User: The target is the sulfur reduction protein DsrE from Erysipelothrix, or possibly one domain of it. Its sequence is: MKTVFHVNDVQNLDAAVANIENLLVFEPIEQIILVINGPAIKVVKDSPQIVKLVAMEKVTVYACNNAMKAHDIDYVLEGVKVVPAGVYSLTQLQLTGFAYIKP

The starting design is a 92-residue minibinder: SAERRMDERAEIVIRQVRQVFEELASGLSKEEAERIGDRALRKAKRAYEKKKREVLASGDPEAIEAFADDSRDFLRALMRAIYEEIERAESQ

Co-folded model of the target and the binder:
């Protein structure tokens, strides 16, 4: 089973992390991706929660490059993957069998 | 070189995790936090350096480049060591 989480508001990041942790206790979960865009994009350069997430074996964090440009973010934490457009990634992931969760 | 990139990325990981460690260890004295941080770092670096030597000795260009381009194994090892050291300190 594969799940994509979408965070575009900083206020929902803590909930996203908690939901990811709760989901990872289930054996069928093989991959989780967190896509960050919108005003929440600022977290990808320095948030302790993102450092925590990228350390999780089944978890990958995607940073939307368009959002980074819009908010003058030119650096991401180690382990974060920059993608051209967060919404394109969300579309492709859902079309390939990822369940979508927006905390 | 690939080895230089491995060393540079390991340094970036250490700096990145140090930020999180300060929050995780905020309930400890400065001296306790320093001891725990040093111990966790030594444990994770030993594991990382062992893997680095194995990959370099393999002579496999694809394995070498993959290891040099992906620091997540070291990041995970360091975070695991930190959680272990904090748990040990709390059980005393």
């Amino acid at each position: 089973m594969k799940t994509v989480f979408h965070v575009n508001d900083v206020q929902n990041l803590d909930a996203a992390v908690a939901n990811i942790e709760n989901l990872l206790v289930f054996e069928p979960i093989e991959q989780i991706i967190l896509v960050i865009n919108g005003p929440a994009i600022k977290v990808v350069k320095d948030s302790p929660q993102i450092v925590k997430l990228v350390a999780m074996e089944k978890v990958t964090v995607y940073a939307c490059n368009n959002a980074m440009k819009a908010h003058d973010i030119d650096y991401v934490l180690e382990g974060v993957k920059v993608v051209p457009a967060g919404v394109y990634s969300l579309t492709q992931l859902q079309l390939t069998g990822f369940a979508y969760i927006k905390p | 070189s690939a080895e230089r990139r491995m060393d540079e990325r390991a340094e970036i990981v250490i700096r990145q995790v140090r930020q999180v460690f300060e929050e995780l260890a905020s309930g400890l004295s400065k001296e306790e936090a320093e001891r725990i941080g040093d111990r966790a770092l030594r444990k994770a670096k030993r594991a990382y350096e062992k893997k680095k030597r194995e990959v370099l000795a393999s002579g496999d260009p694809e394995a070498i480049e993959a290891f040099a381009d992906d620091s997540r194994d070291f990041l995970r090892a360091l975070m695991r060591a930190i959680y272990e050291e904090i748990e040990r300190a709390e059980s005393q």

What does the site look like?

Reply: A target helix presents the nonpolar Pro48, Val51, Val54 and Ala55 alongside Lys52. Neighboring loops add Glu57, Glu78 and exposed backbone. The binder meets this surface with helices 1 and 4. All structures and outcomes here are computed, and none is confirmed by experiment.

User: Taking the best design so far as the baseline, what happens with phenylalanine in place of the binder's Leu75?

Reply: Leu75, in helix 4, rests on the target's Val54 and Ala55. The candidate ranks lower. It has no reliable pose, so contacts cannot explain why.

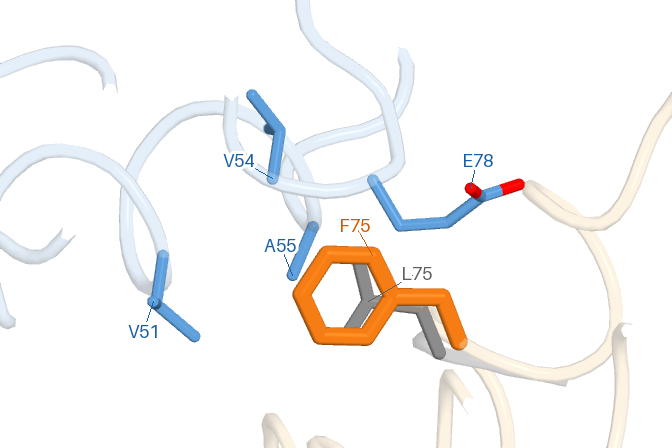
Phenylalanine in place of Leu75 near target Val54 and Ala55, with the old side chain gray, the new one orange and target residues blue. Here and below, any dashes link polar atoms that lie close in one sampled model; the text goes by what most predictions agree on, which may be fewer bonds.

User: What if that swap comes with aspartate in place of Glu23 and lysine in place of Tyr83?

Reply: Glu23 in helix 1 grazes the target's Pro48, and Tyr83 in helix 4 grazes its Lys52. This candidate also ranks lower. Its placement is uncertain, and the added swaps cannot be judged separately.

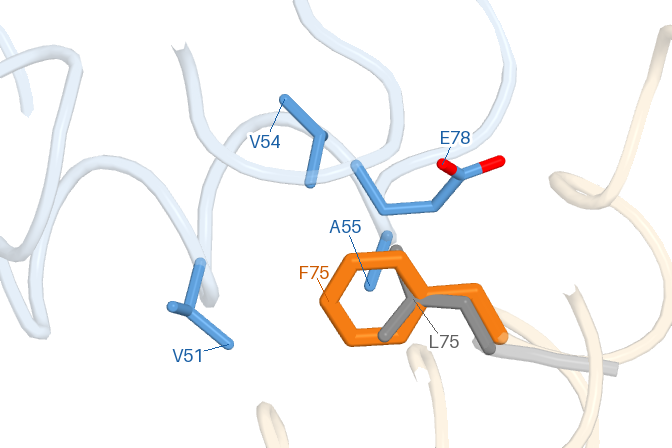
Phenylalanine in place of Leu75, with target Val51, Val54, Ala55 and Glu78.

User: And leucine in place of Arg72?

Reply: Arg72, in helix 4, hydrogen-bonds to the target's Val59 backbone and lies against its Gly79. The candidate is predicted to bind better and becomes the baseline. Leu72 only brushes target Val54 and Gly79, but the binder's Ile12 and Val13 now reach target Glu78, and its Val20 reaches target Lys52. Removing a long, charged side chain may let helix 1 settle closer.

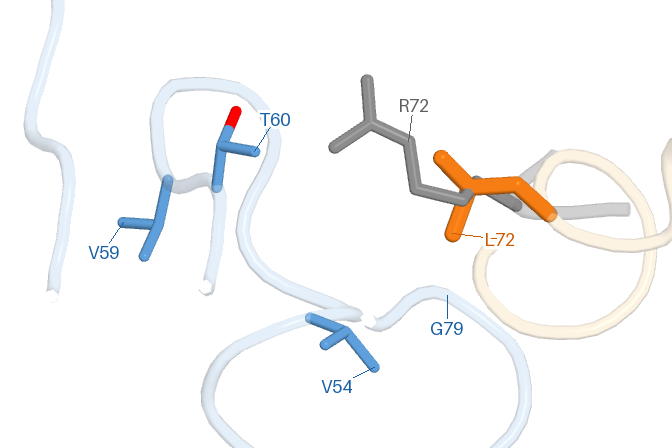
Leucine in place of Arg72, with target Val54, Val59 and Gly79.

User: How does phenylalanine in place of Leu75 fare on this baseline?

Reply: Here Leu75 touches the target's Val54, Ala55 and Glu78. The swap ranks far lower. The ring reaches target Val51 but leaves Glu78, as do the binder's Ile12 and Val13. It is probably too bulky for the helices to stay seated as before.

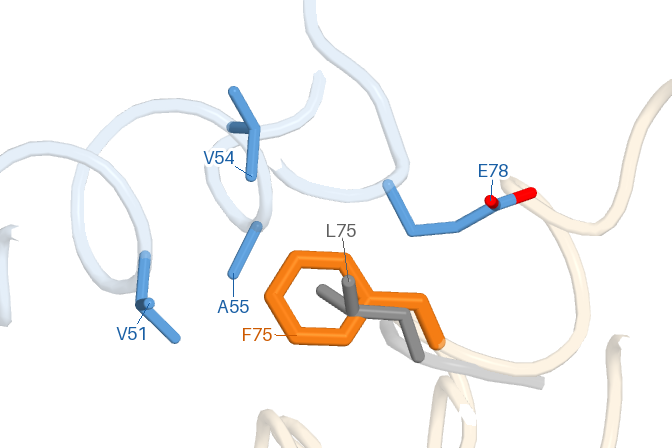
Phenylalanine in place of Leu75, among target Val51, Val54, Ala55 and Glu78.

User: What about lysine in place of Arg9?

Reply: Arg9, in helix 1, forms a salt bridge with the target's Glu78. The ranking hardly moves, so arginine stays. Lysine keeps the bridge and leans on the same glutamate, suggesting that either positive side chain serves.

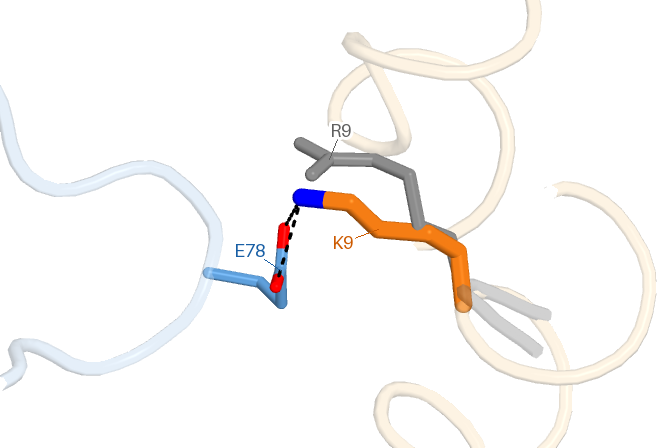
Lysine in place of Arg9, beside target Glu78.

User: Aspartate in place of Leu72?

Reply: Leu72 lightly touches the target's Val54 and Gly79. Predicted binding is far worse. Aspartate gains a salt bridge to target Lys81, but the binder's Ile12, Val20 and Arg76 lose their respective contacts with target Glu78, Lys52 and Val54. The new pairing may draw the binder out of position.

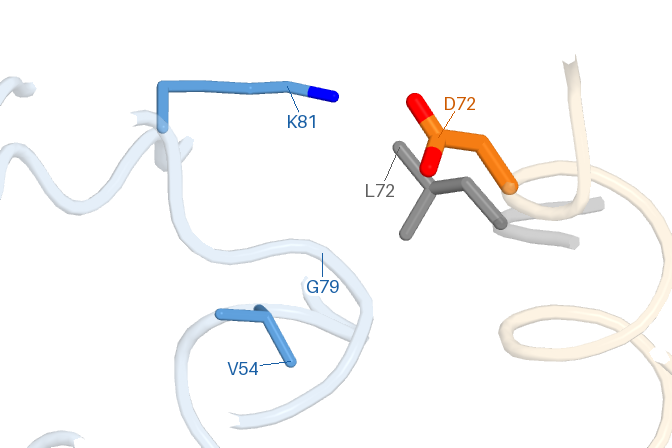
Aspartate in place of Leu72, with target Val54, Gly79 and Lys81.

User: What does alanine in place of Val20 do?

Reply: Val20, in helix 1, sits against the target's Pro48, Val51 and Lys52. This candidate ranks lower. Alanine no longer reaches that lysine and likely covers the patch less fully.

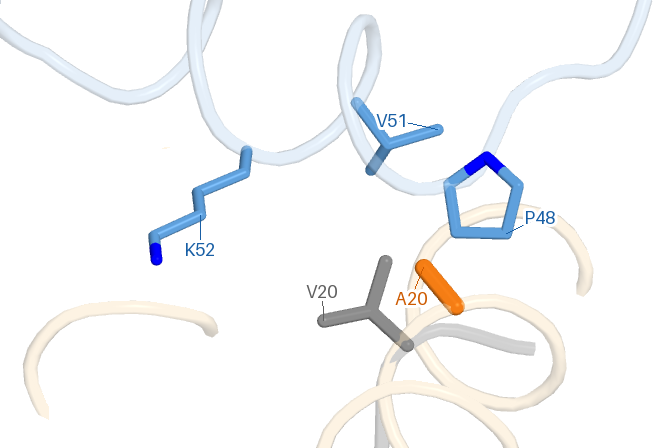
Alanine in place of Val20, with target Pro48, Val51 and Lys52.

User: Suppose there is glutamate in place of Arg9, glutamine in place of Glu23 and alanine in place of Met79?

Reply: Arg9 pairs with target Glu78, Glu23 now rests on target Pro48, and Met79 in helix 4 covers target Lys52 and Ala55. The combination ranks far lower. No dependable pose emerges. Repulsion from Glu78 and lost methionine packing are plausible causes, though neither is isolated.

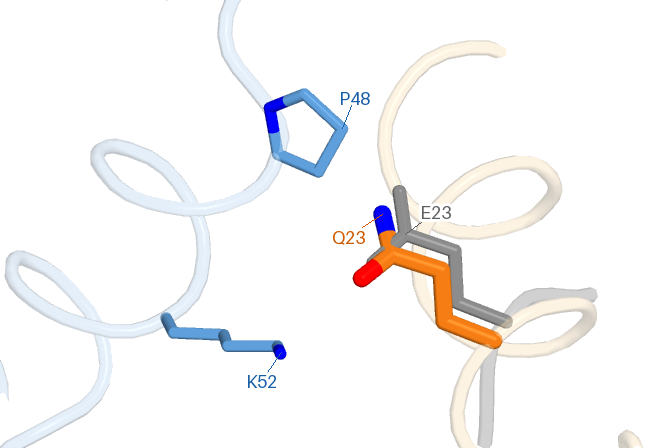
Glutamine in place of Glu23 near target Pro48 and Lys52, with the candidate laid onto the earlier design's pose.

User: How about phenylalanine in place of Ile12, proline in place of Gln19 and glutamate in place of Leu24?

Reply: All lie in helix 1. Ile12 contacts target Glu78, Gln19 skims target Asp46, and Leu24 has no consistent partner. The candidate ranks higher, and all three swaps enter the baseline.

Glu24 forms a salt bridge with target Lys52, Pro19 skims target Pro48, and Phe12 makes no steady contact in this model. The binder's Ser71 and Leu72 gain backbone hydrogen bonds to target Glu78, replacing the serine's earlier bond, although binder Asp70 brings a like charge close. The new bridge and backbone bonds could explain the gain, but no single swap can claim it.

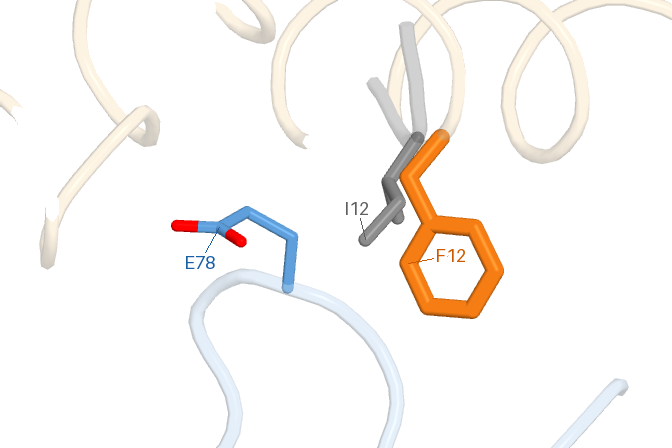
Phenylalanine in place of Ile12, near target Glu78.

User: And glycine in place of Ser71?

Reply: Ser71 begins helix 4, its backbone bonded to the target's Glu78. Glycine is predicted to bind better and is carried forward. The same bond persists, so the contacts do not explain the improvement. Possibly the absent side chain gives the glutamate more room at the start of the helix, where free backbone NH groups suit a negative charge.

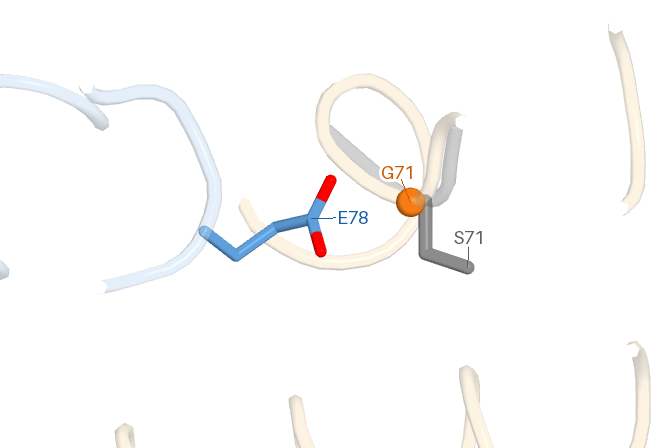
Glycine in place of Ser71, beside target Glu78.

User: Glutamate in place of Asp69?

Reply: Asp69, in helix 3, only grazes the target's Glu78. The candidate ranks about level, leaving the baseline unchanged. Glutamate has the same charge and the same marginal contact, which probably makes the two interchangeable.

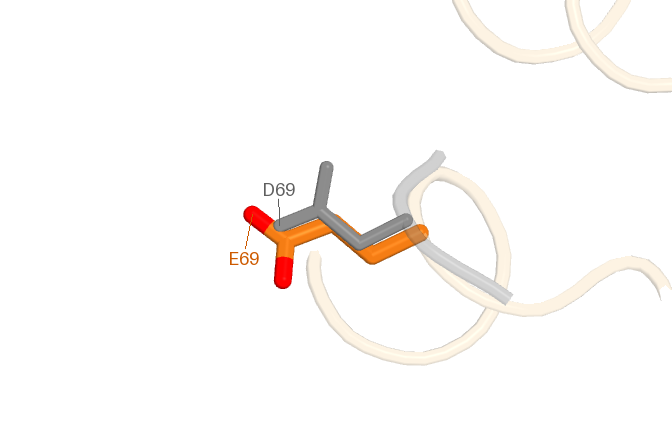
Glutamate in place of Asp69, with no target residue close enough to draw.

User: What comes of arginine in place of Ala66?

Reply: Ala66, also in helix 3, has no lasting contact with the target. Predicted binding is much the same, and alanine stays. Arginine finds no partner either, so this position seems to lie outside the interface.

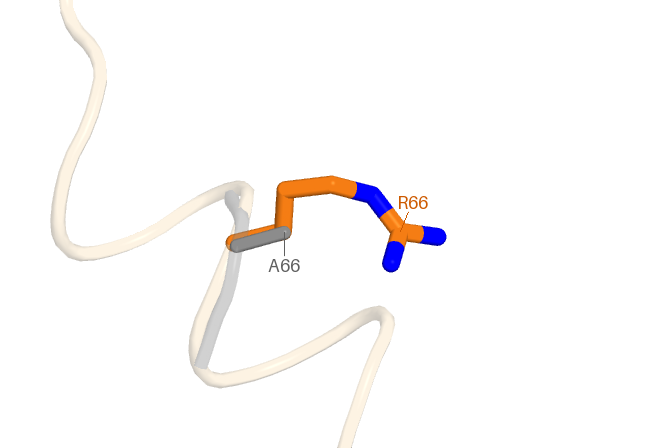
Arginine in place of Ala66, with no target residue near enough to show.

User: And lysine in place of Arg9 on the current baseline?

Reply: Arg9 still pairs with the target's Glu78. There is no real change in rank, and the swap is not kept. Lysine again preserves the salt bridge, which points to charge mattering more than shape.

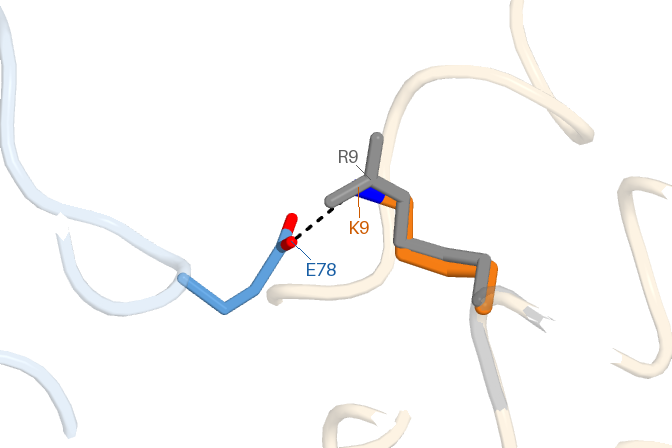
Lysine in place of Arg9, next to target Glu78.

User: What about asparagine in place of Arg76?

Reply: From helix 4, Arg76 hydrogen-bonds to the target's backbone at Val54 and Met56 and lies across its Ala55 and Glu57. The candidate ranks far lower. The binder adopts a different pose, with Asn76 bonding to target Tyr88. Asparagine is probably too short to reproduce arginine's hold on that backbone.

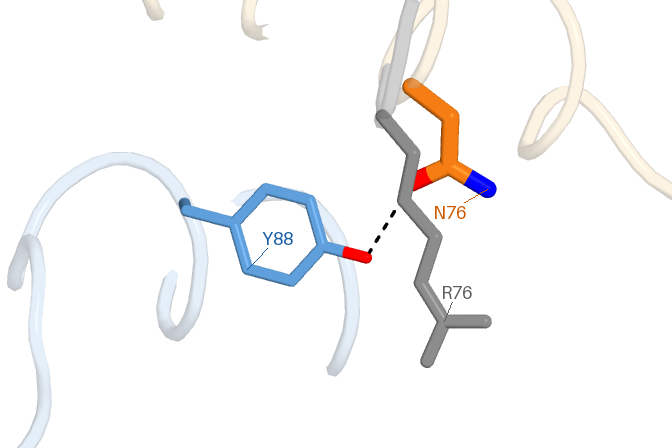
Asparagine in place of Arg76 near target Tyr88, with the old binder laid onto the new pose.

User: Consider valine in place of Arg9, valine in place of Asp69 and glutamate in place of Leu72.

Reply: All three meet the target's Glu78: Arg9 by a salt bridge, Asp69 faintly, and Leu72 through its backbone, while also resting on target Gly79. Together the swaps are predicted to bind far worse. Val9 loses the bridge, Val69 remains marginal, and Glu72 pairs with target Lys81. The binder's Leu75 slips off target Ala55 and Glu78, and its Arg76 loses the bond to target Met56. This echoes the Asp72 candidate, though the missing bridge may also contribute.

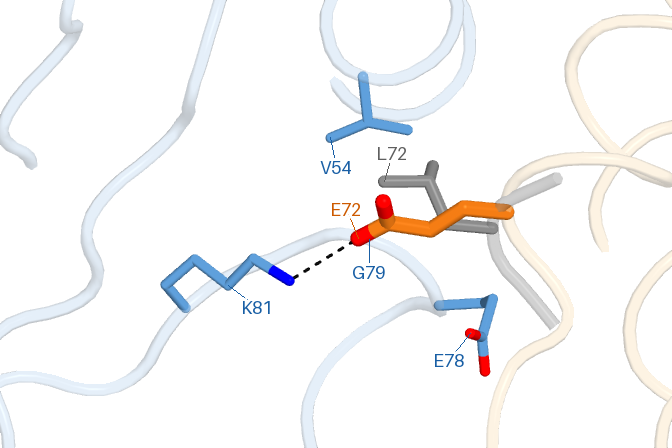
Glutamate in place of Leu72, with target Glu78, Gly79 and Lys81.

User: What about glutamine in place of Pro19, arginine in place of Leu72 and lysine in place of Ser91?

Reply: Pro19 brushes target Pro48, Leu72 meets target Glu78 and Gly79, and Ser91, late in helix 4, has no regular partner. This set ranks far lower. Gln19 makes only glancing contacts and Lys91 no steady ones. Arg72 still touches Gly79, but its backbone bond to Glu78 is gone, as are the bonds from binder Arg76 to target Val54 and Met56. Arg72 is the likeliest cause, given leucine's earlier advantage, but is not isolated here.

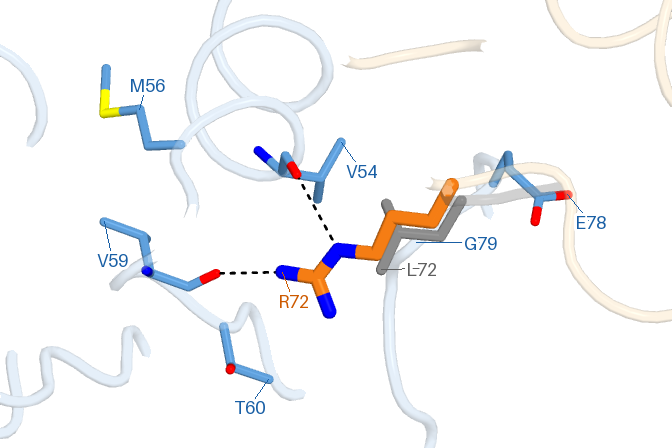
Arginine in place of Leu72, with target Val54, Met56, Glu78 and Gly79.

User: And lysine in place of Leu72?

Reply: Leu72 bonds through its backbone to target Glu78 and sits on target Gly79. Lysine ranks lower, so leucine stays. Lys72 loses that bond and merely skims the target's Val54, Val59 and Glu78. Charge of either sign appears to suit this position poorly.

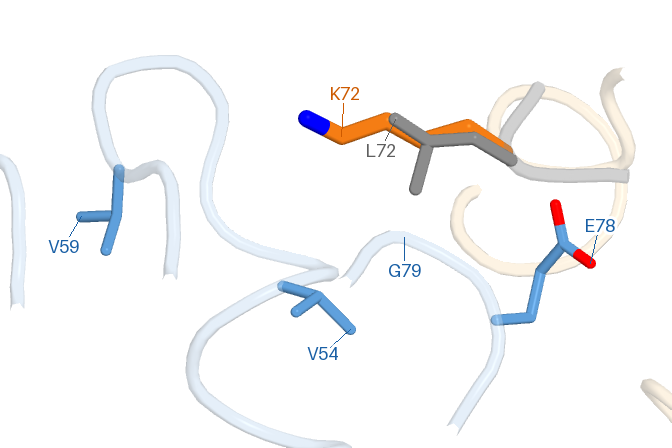
Lysine in place of Leu72, with target Val54, Val59, Glu78 and Gly79.

User: Which design is best overall?

Reply: The one carrying Phe12, Pro19, Glu24, Gly71 and Leu72, which ranks far higher than the start and has a confidently predicted interface. Its sequence is: SAERRMDERAEFVIRQVRPVFEEEASGLSKEEAERIGDRALRKAKRAYEKKKREVLASGDPEAIEAFADDGLDFLRALMRAIYEEIERAESQ

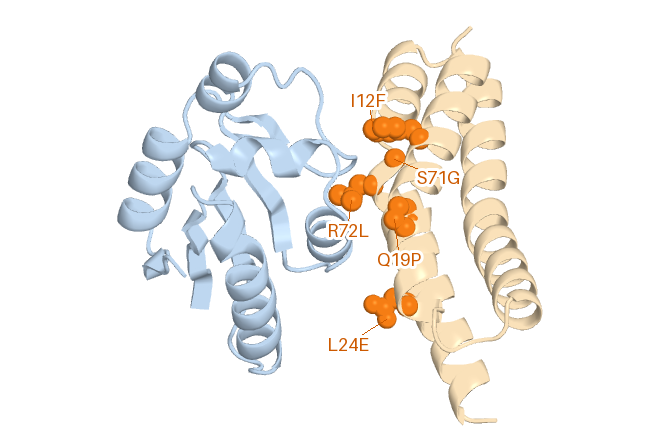
The final complex, with the target pale blue, the binder pale orange and side chains that differ from the start as orange spheres.

User: What does this target want from a binder?

Reply: The predictions favor surrounding the target's Glu78. The binder offers it a positive charge at position 9, either arginine or lysine, and backbone hydrogen bonds from positions 71 and 72, with glycine preferred to serine at 71. In the final model, the binder's Phe12, Val13 and Gln16 also press against that glutamate, and Phe12 reaches target Tyr75.

Along the target helix and beside it, they favor nonpolar side chains of the right size: valine over alanine at binder position 20, leucine over phenylalanine at 75, and leucine at 72, with Met79 adding cover. Arginine at 76 appears to anchor the pose on the target's backbone. The binder's Glu24 and Arg80 form salt bridges with target Lys52 and Glu57, though neither is tested alone.

The predictions argue against charge at 72, extra bulk at 75 and shorter side chains at 20 or 76. They also suggest that a new salt bridge, such as the one to target Lys81, is a poor trade when it costs packing and backbone bonds elsewhere.